# Mutating a minibinder against ribosomal RNA large subunit methyltransferase H

The binder covers a surface made mostly of loops on bacterial ribosomal RNA large subunit methyltransferase H. Lysine and arginine side chains lie there alongside methionine, leucine and proline, with a strand and a helix contributing at the margin. All structures and binding outcomes here are computational predictions, not measurements.

Target sequence: MRLWVLAIGSKMPAWVEAGVAEYSARMPPQLRVEWRGLPLARRGRSGDPVRWRREEGERILAATPAGAERIALEVNGRNLDSEALAQRIDTWFHSGRDVALWVGGPDGLDPALQPDWRWSLSPLTLAHPVVRVVLAEQLYRAWSIQAGLPYHRGGEE

Starting binder, 64 residues: MFNKAQIQYFYDLLEENDDDAELAIENFVIFFLGMRPKDAKEPKPELYKIYKEYLKEKKKKKKQ

Here is the predicted structure of the unmutated complex.
């Protein structure tokens, strides 16, 4: 199976790409993480976020593998602690079904998109490039819990 | 104003977007500066200056 991260913004600063690569490379072959940056909709002089979100949403849908579990990263989604995310990782590891994580642009995801569920990475507002690094690190942390690796210290003092 | 790594990121955006300055500026403003393009009045002149340097450097490479 592949865990697809479909994110608006086809190029990030080098430190972001290095951080994402660092944690993504630690994932096991059964949970291979594939990052795909998608073009930002042209803003121009127009102030029409509805159109920009729609264009970006169409690119996300076109990139989403058929039959994949669809998960939208949104602030108002479900909050998961590290143990809850680890249970999701365990399910993905054993199911073999592809997963697509949707990361929207600066104006958010098109509300017409129909994910299977919504995940809130943090109640805080995070810069999009920081979201990519945090997401990569949190996926590895969740894997480390399931694999019994010493990386995570859940339940510690 | 921008350091070498930040200028290189802007160059990478230009290459990614077929040397389209407007798209590269929009991406840079959004993803590096954390601003909406409509709010980025002050950095745009500097970015166009860097774009001109990029085109100059690209012409030098073609000559070699």
């Amino acid at each position: 199976m592949r865990l697809w991260v479909l994110a608006i913004g086809s190029k990030m600063p080098a430190w972001v790409e290095a951080g994402v690569a660092e944690y993504s490379a630690r994932m096991p072959p059964q949970l291979r993480v594939e990052w795909r940056g998608l073009p930002l909709a042209r803003r121009g002089r127009s102030g029409d976020p509805v159109r920009w979100r729609r264009e970006e949403g169409e690119r996300i849908l076109a990139a989403t593998p058929a039959g994949a579990e669809r998960i939208a990263l949104e602030v108002n989604g479900r909050n998961l602690d590290s143990e809850a995310l680890a249970q999701r990782i365990d399910t993905w590891f054993h199911s073999g079904r592809d997963v697509a994580l949707w990361v929207g642009g600066p104006d958010g995801l098109d509300p017409a998109l129909q994910p299977d569920w919504r995940w809130s990475l943090s109640p805080l507002t995070l810069a999009h490039p920081v979201v990519r690094v945090v997401l990569a690190e949190q996926l590895y942390r969740a894997w480390s819990i399931q694999a019994g690796l010493p990386y995570h210290r859940g339940g510690e003092e | 104003m921008f350091n070498k790594a930040q200028i290189q990121y802007f160059y990478d955006l230009l290459e990614e977007n077929d040397d389209d300055a407007e798209l590269a500026i929009e991406n840079f403003v959004i993803f590096f500066l954390g601003m909406r393009p409509k709010d980025a009045k002050e950095p745009k002149p500097e970015l166009y200056k860097i774009y001109k340097e990029y085109l100059k450097e690209k012409k030098k490479k073609k000559k070699q």

Each step mutates the working design, meaning the best binder so far, and is compared with it.

## 1. What does p.Asp20Gln/p.Ile30Trp do to the starting binder?

Predicted affinity is far lower. Before the mutations, the binder's loop residue Asp20 forms a salt bridge with target Arg42, and Ile30, in helix 2, rests against target Leu40 and Pro106. The variant cannot be placed reliably. Lost charge, added bulk or both could be responsible, and the starting binder remains the working design.

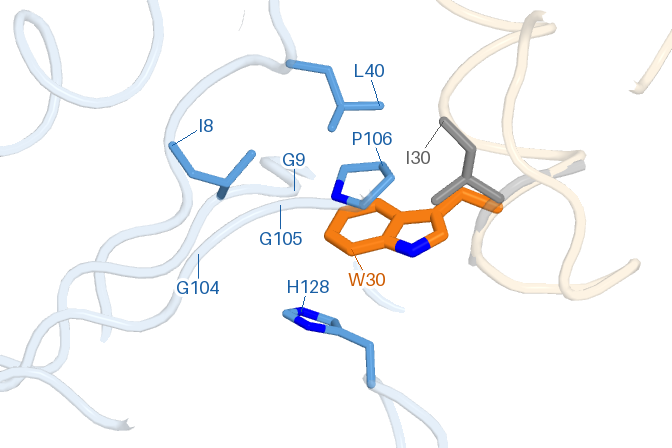
The p.Ile30Trp mutation near target Leu40, Pro106 and His128, with the old side chain gray, the new one orange and target residues blue. Each close-up shows one of several predicted models, with close polar atoms joined by dashes; the description keeps to bonds found in a majority of the models.

## 2. How does p.Leu23Val in helix 2 compare?

Predicted affinity is about the same. The binder's leucine lies against target Arg42, and the shorter valine does too. Either hydrocarbon side chain seems adequate beside the arginine, and Leu23 stays.

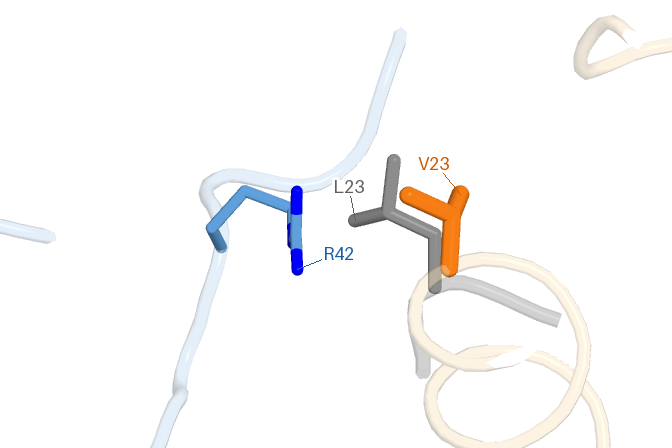
The p.Leu23Val mutation beside target Arg42.

## 3. What follows from p.Glu26Arg in helix 2?

The modelled interaction gets much weaker. The binder's Glu26 hydrogen-bonds to the backbone of target Arg43 and Gly44 and leans on Arg43. With arginine, no dependable binding arrangement emerges. A positive charge is probably unwelcome beside target Arg42 and Arg43, and the mutation is dropped.

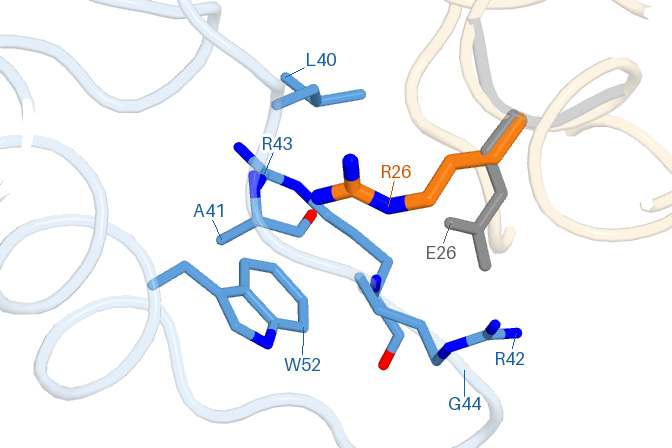
The p.Glu26Arg variant laid onto the earlier design's pose, near target Arg42, Arg43 and Gly44.

## 4. In helix 1, what is the effect of p.Tyr9Ala?

It lowers predicted affinity. The binder's Tyr9 lies across target Lys11, Met12 and Pro13 and hydrogen-bonds to the Lys11 backbone. The alanine variant's position on the target is uncertain, plausibly because a methyl group supplies neither the broad ring nor the hydroxyl. Tyr9 is retained.

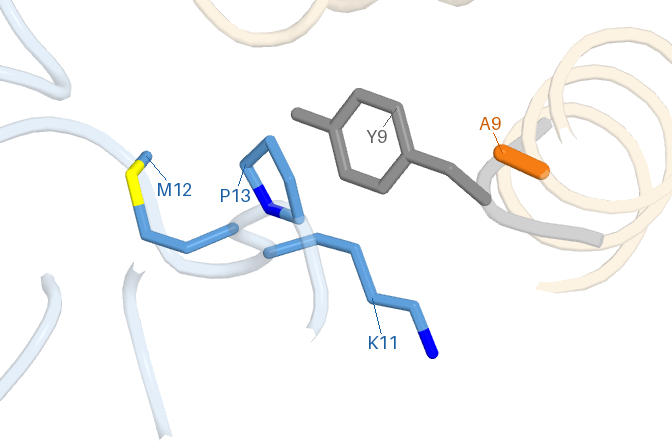
The p.Tyr9Ala mutation beside target Lys11, Met12 and Pro13.

## 5. How does the design respond to p.Phe31Tyr?

The modelled interaction weakens. From helix 2, the binder's Phe31 nestles among target Gly9, Met12, Leu40 and His128, whereas the tyrosine variant has no trustworthy placement. The added hydroxyl may be costly to bury in these largely nonpolar surroundings. The working design is unchanged.

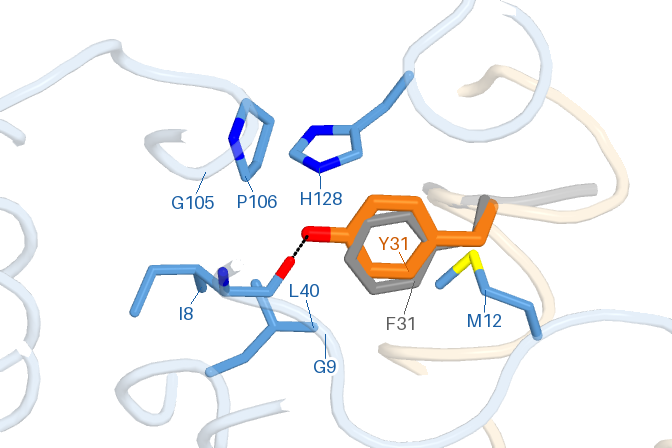
The p.Phe31Tyr mutation among target Gly9, Met12, Leu40 and His128.

## 6. What happens with p.Glu26Leu?

Predicted affinity is lower, so the mutation is set aside. Leucine touches target Leu40 and Arg43 but lacks the glutamate's backbone hydrogen bonds. Elsewhere, contacts with target Lys11 rearrange: binder Asp12 trades packing for a salt bridge, Glu16 gains packing and a backbone hydrogen bond, and Leu13 loses touch. A greasy side chain at position 26 may be a poor match for the polar target loop.

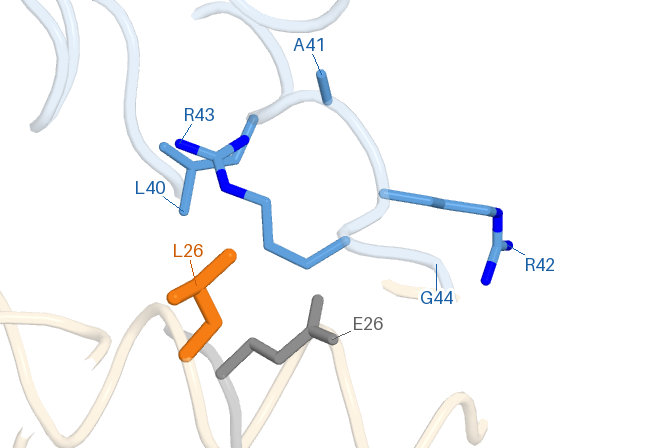
The p.Glu26Leu mutation near target Leu40, Arg43 and Gly44.

## 7. Does p.Asp20Pro in the binder's loop make a difference?

Predicted affinity falls sharply, and the variant gives no reliable complex. Proline cannot form the aspartate's salt bridge with target Arg42, and it also restricts the binder's backbone. Either effect could account for the loss, and Asp20 stays.

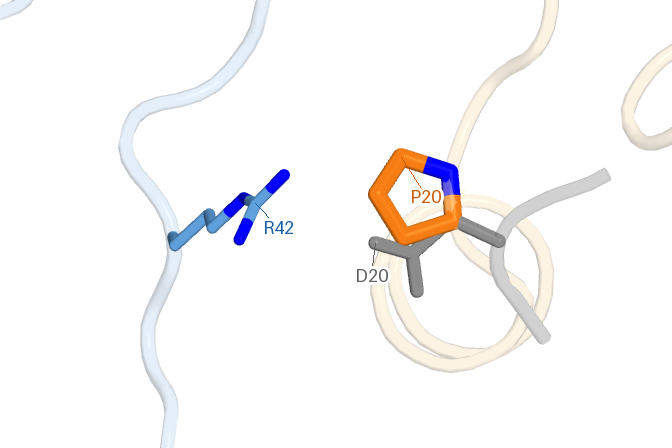
The p.Asp20Pro mutation beside target Arg42.

## 8. How does p.Glu26Met fare?

The modelled interaction gets weaker. Methionine lies along target Leu40, Arg42 and Arg43, without the glutamate's hydrogen bonds. At target Lys11, binder Glu16 gains a backbone hydrogen bond while Leu13 loses contact. As with leucine, nonpolar bulk seems ill suited to this charged loop, and the mutation is discarded.

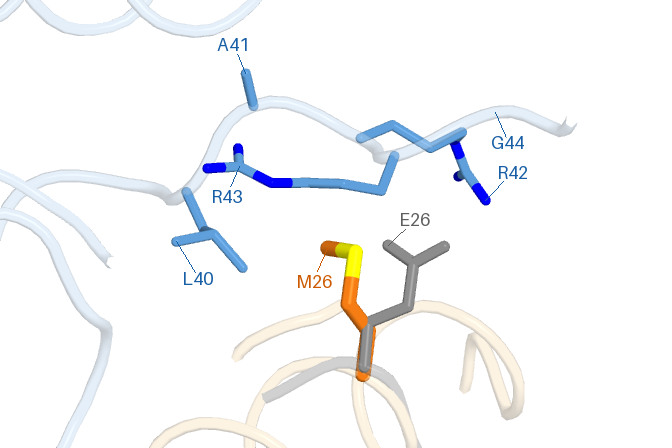
The p.Glu26Met mutation near target Leu40, Arg42 and Arg43.

## 9. What comes of p.Tyr9Leu?

Predicted affinity is much lower, and Tyr9 remains. The tyrosine's contacts with target Lys11, Met12 and Pro13 give way to an uncertain binding arrangement. Together with the alanine result, this suggests that the flat ring, its hydroxyl or both matter more than simple hydrophobicity.

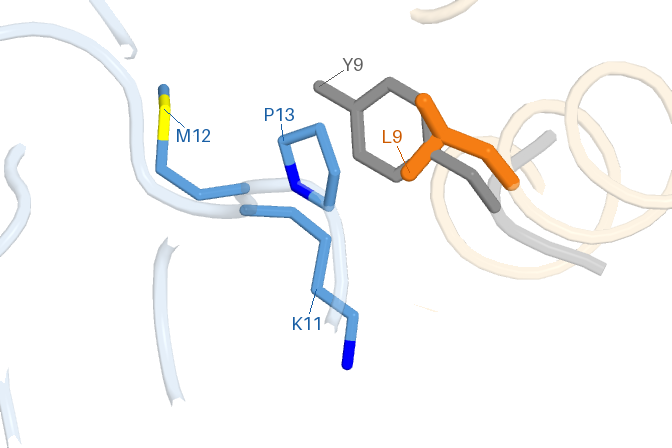
The p.Tyr9Leu mutation beside target Lys11, Met12 and Pro13.

## 10. What does p.Phe31Trp bring?

Predicted affinity is higher. Tryptophan keeps the phenylalanine's contacts with target Gly9, Met12, Leu40 and His128 and extends to Ile8 and Pro106. Binder Glu16 also comes to rest on target Lys11. The larger ring system probably fills the hollow more fully without introducing tyrosine's hydroxyl. This variant becomes the working design.

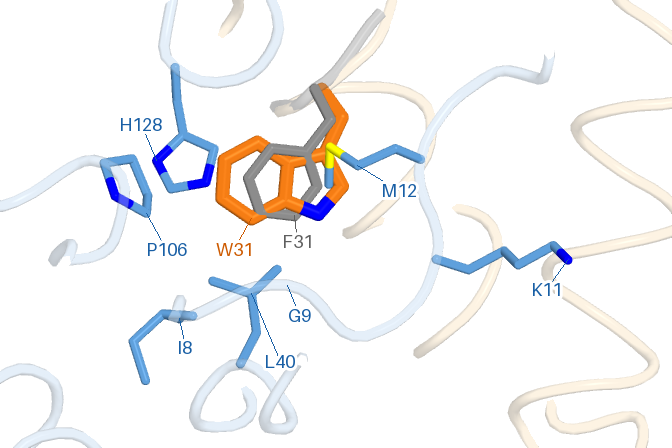
The p.Phe31Trp mutation among target Ile8, Met12, Leu40, Pro106 and His128.

## 11. How do the paired mutations p.Leu23Tyr/p.Pro37Val perform?

The modelled interaction gets stronger, and both are carried forward. Binder Tyr23 retains the leucine's contact with target Arg42, adds packing on Leu40 and hydrogen-bonds to the Leu40 backbone. In helix 3, Val37 touches target Arg43 as proline did. Binder Glu16 no longer packs against target Ser10 or Lys11. The tyrosine's new contacts offer a plausible explanation, but neither mutation is tested alone, so the credit belongs to the pair.

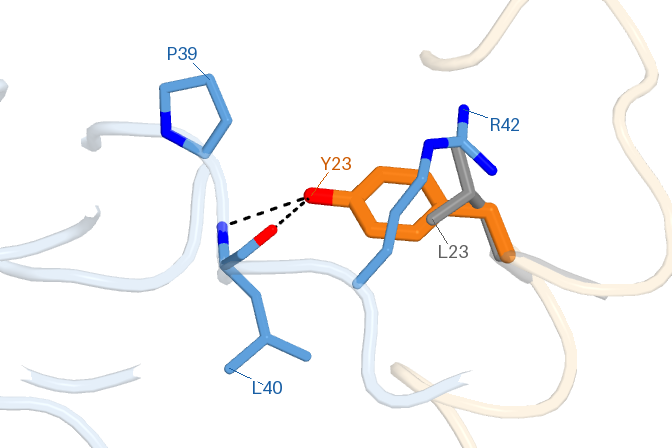
The p.Leu23Tyr mutation near target Pro39, Leu40 and Arg42.

## 12. Near the binder's C-terminus, what does p.Lys63Leu do?

Predicted affinity is essentially unchanged. Neither lysine nor leucine at this end of helix 3 makes lasting contact with the target, which probably explains the indifference. The working design keeps Lys63.

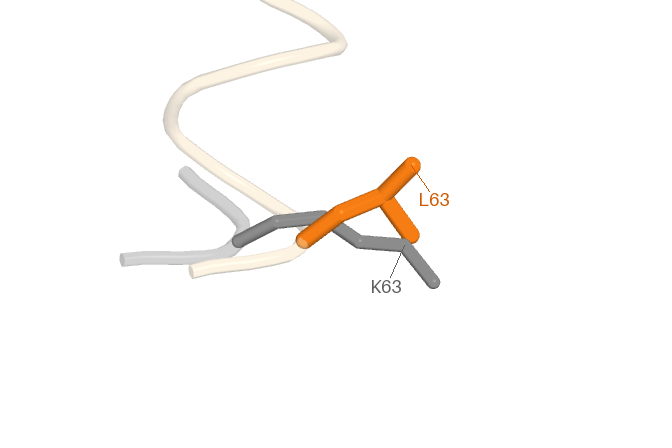
The p.Lys63Leu mutation, with no target residue close enough to be drawn.

## 13. What is the result of p.Ile30Tyr?

The modelled interaction becomes far weaker. In the working design, Ile30 sits against target Leu40, Arg43 and Pro106. Tyrosine packs on target Ile8, Leu40, Gly105, Pro106 and His128, and hydrogen-bonds to Arg132 and the backbone of Ile8 and Gly104.

However, the binder shifts. Its Tyr9 leaves target Met12, and Asp12 and Leu13 leave Lys11, although Glu16 gains a salt bridge to Lys11 and Asn27 packs on target Leu40. The ring seems to fit only at the expense of the wider interface, so Ile30 stays.

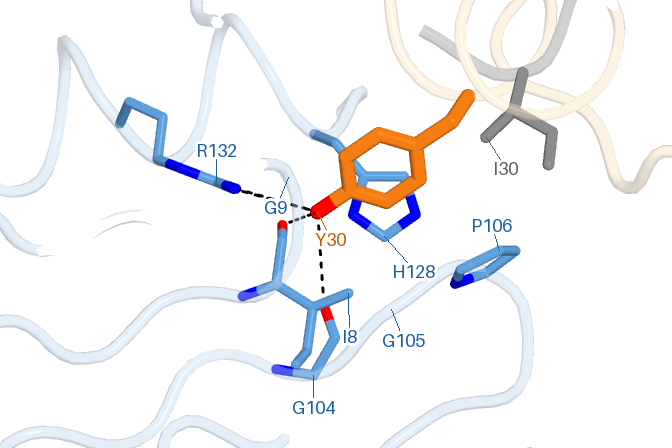
The p.Ile30Tyr mutation near target Ile8, Gly104, Pro106, His128 and Arg132.

## 14. And p.Ile30Met?

Predicted affinity drops steeply, and the mutation is not kept. Methionine meets the same target residues as isoleucine, Leu40, Arg43 and Pro106, so the contacts do not explain the loss. Isoleucine's compact, branched shape may simply fit best.

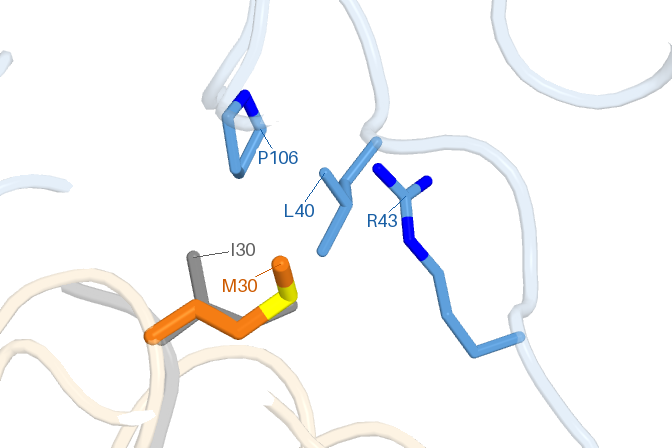
The p.Ile30Met mutation among target Leu40, Arg43 and Pro106.

## 15. Where does p.Asp12Thr/p.Glu26Arg lead?

Predicted affinity is far lower, and neither mutation is adopted. Binder Asp12, in helix 1, had touched target Lys11, while Glu26 held the backbone of target Arg43 and Gly44. The variant has no dependable placement. Arginine alone caused a large predicted loss in step 3, so it may suffice here, leaving threonine's effect unknown.

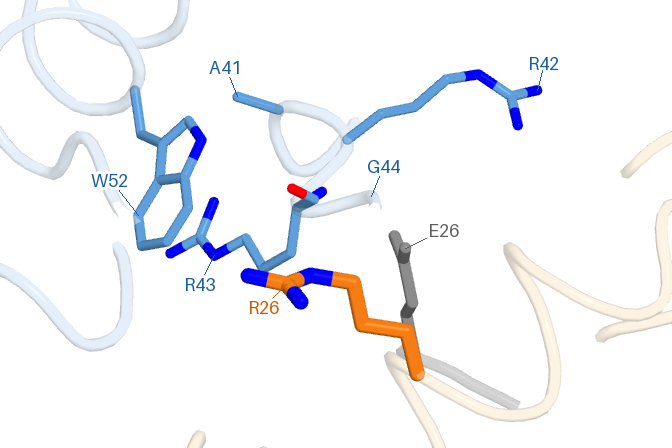
The p.Glu26Arg mutation, with the variant laid onto the earlier design's pose near target Arg42, Arg43 and Gly44.

## 16. What effect does p.Asn27Ile have in helix 2?

It greatly weakens the modelled interaction. The binder's Asn27 only grazes target Leu40, whereas isoleucine packs against it. Meanwhile, binder Tyr23 and Ile30 lose their packing on Leu40, and Trp31 exchanges target Ile8 for Gly105. The branched side chain may crowd out its neighbors, and Asn27 is retained.

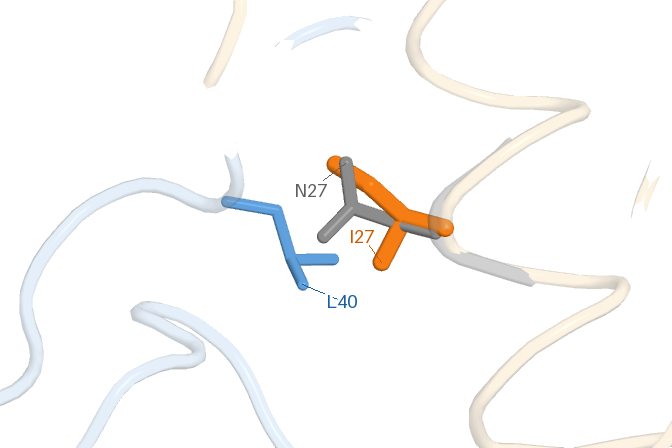
The p.Asn27Ile mutation beside target Leu40.

## 17. How does p.Phe32Glu in helix 2 turn out?

Predicted affinity rises, making this the working design. The binder's Phe32 has no consistent contact with the target, and glutamate merely brushes target Pro13, too little to explain the gain. Replacing a nonpolar ring with a negative charge might suit the edge of a positively charged site, but that is conjecture.

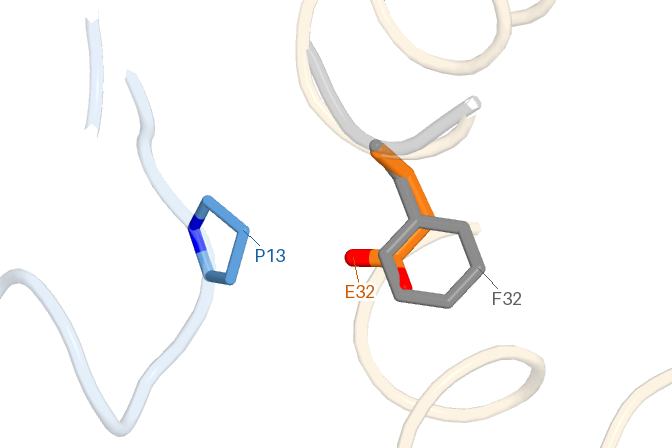
The p.Phe32Glu mutation near target Pro13.

## 18. What happens with p.Glu26Ser?

The modelled interaction holds roughly steady. Serine makes no persistent target contact, giving up the glutamate's packing on target Arg43 and its hydrogen bonds to the Arg43 and Gly44 backbone. Those bonds thus appear dispensable, at least in this design. The earlier losses at this position may owe more to what arginine, leucine and methionine introduce. Glu26 stays.

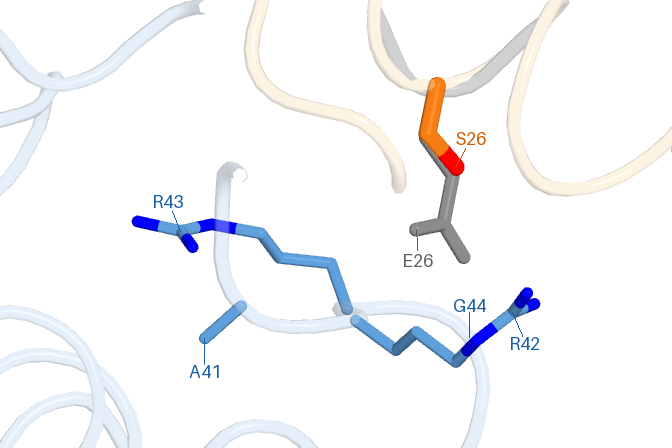
The p.Glu26Ser mutation near target Arg42, Arg43 and Gly44.

## What this target wants from a binder

The best design is that of step 17, carrying p.Leu23Tyr/p.Phe31Trp/p.Phe32Glu/p.Pro37Val. Its predicted affinity is far higher than the starting binder's, and its interface is modelled with confidence.

Final binder: MFNKAQIQYFYDLLEENDDDAEYAIENFVIWELGMRVKDAKEPKPELYKIYKEYLKEKKKKKKQ

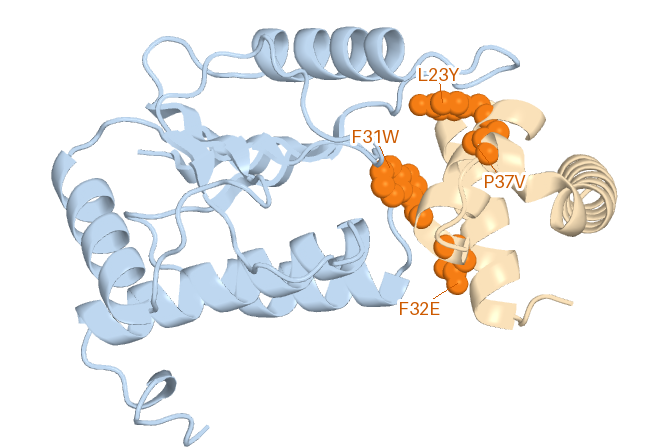
The whole final complex, with the target pale blue, the binder pale orange and side chains that differ from the start as orange spheres.

The predictions favor a nonpolar center, with binder Trp31 among target Ile8, Gly9, Met12, Leu40, Pro106, His128 and Pro129, and compact Ile30 against Leu40 and Pro106. On one flank, they favor tyrosine at binder position 9, covering target Lys11 to Pro13 and bonding to the backbone, while binder Asp12 and Leu13 also touch Lys11.

On the other flank, they favor binder Asp20 opposite target Arg42, and the pair Tyr23 and Val37 against target Leu40, Arg42 and Arg43. Binder position 26 accepts glutamate or small, polar serine, and glutamate is preferred over phenylalanine at position 32.

In the binder, the predictions argue against alanine or leucine at 9, proline at 20, arginine or greasy side chains at 26, isoleucine at 27, tyrosine or methionine at 30, and tyrosine at 31. Added contacts appear worthwhile only when they suit the local chemistry and leave the neighboring fit intact.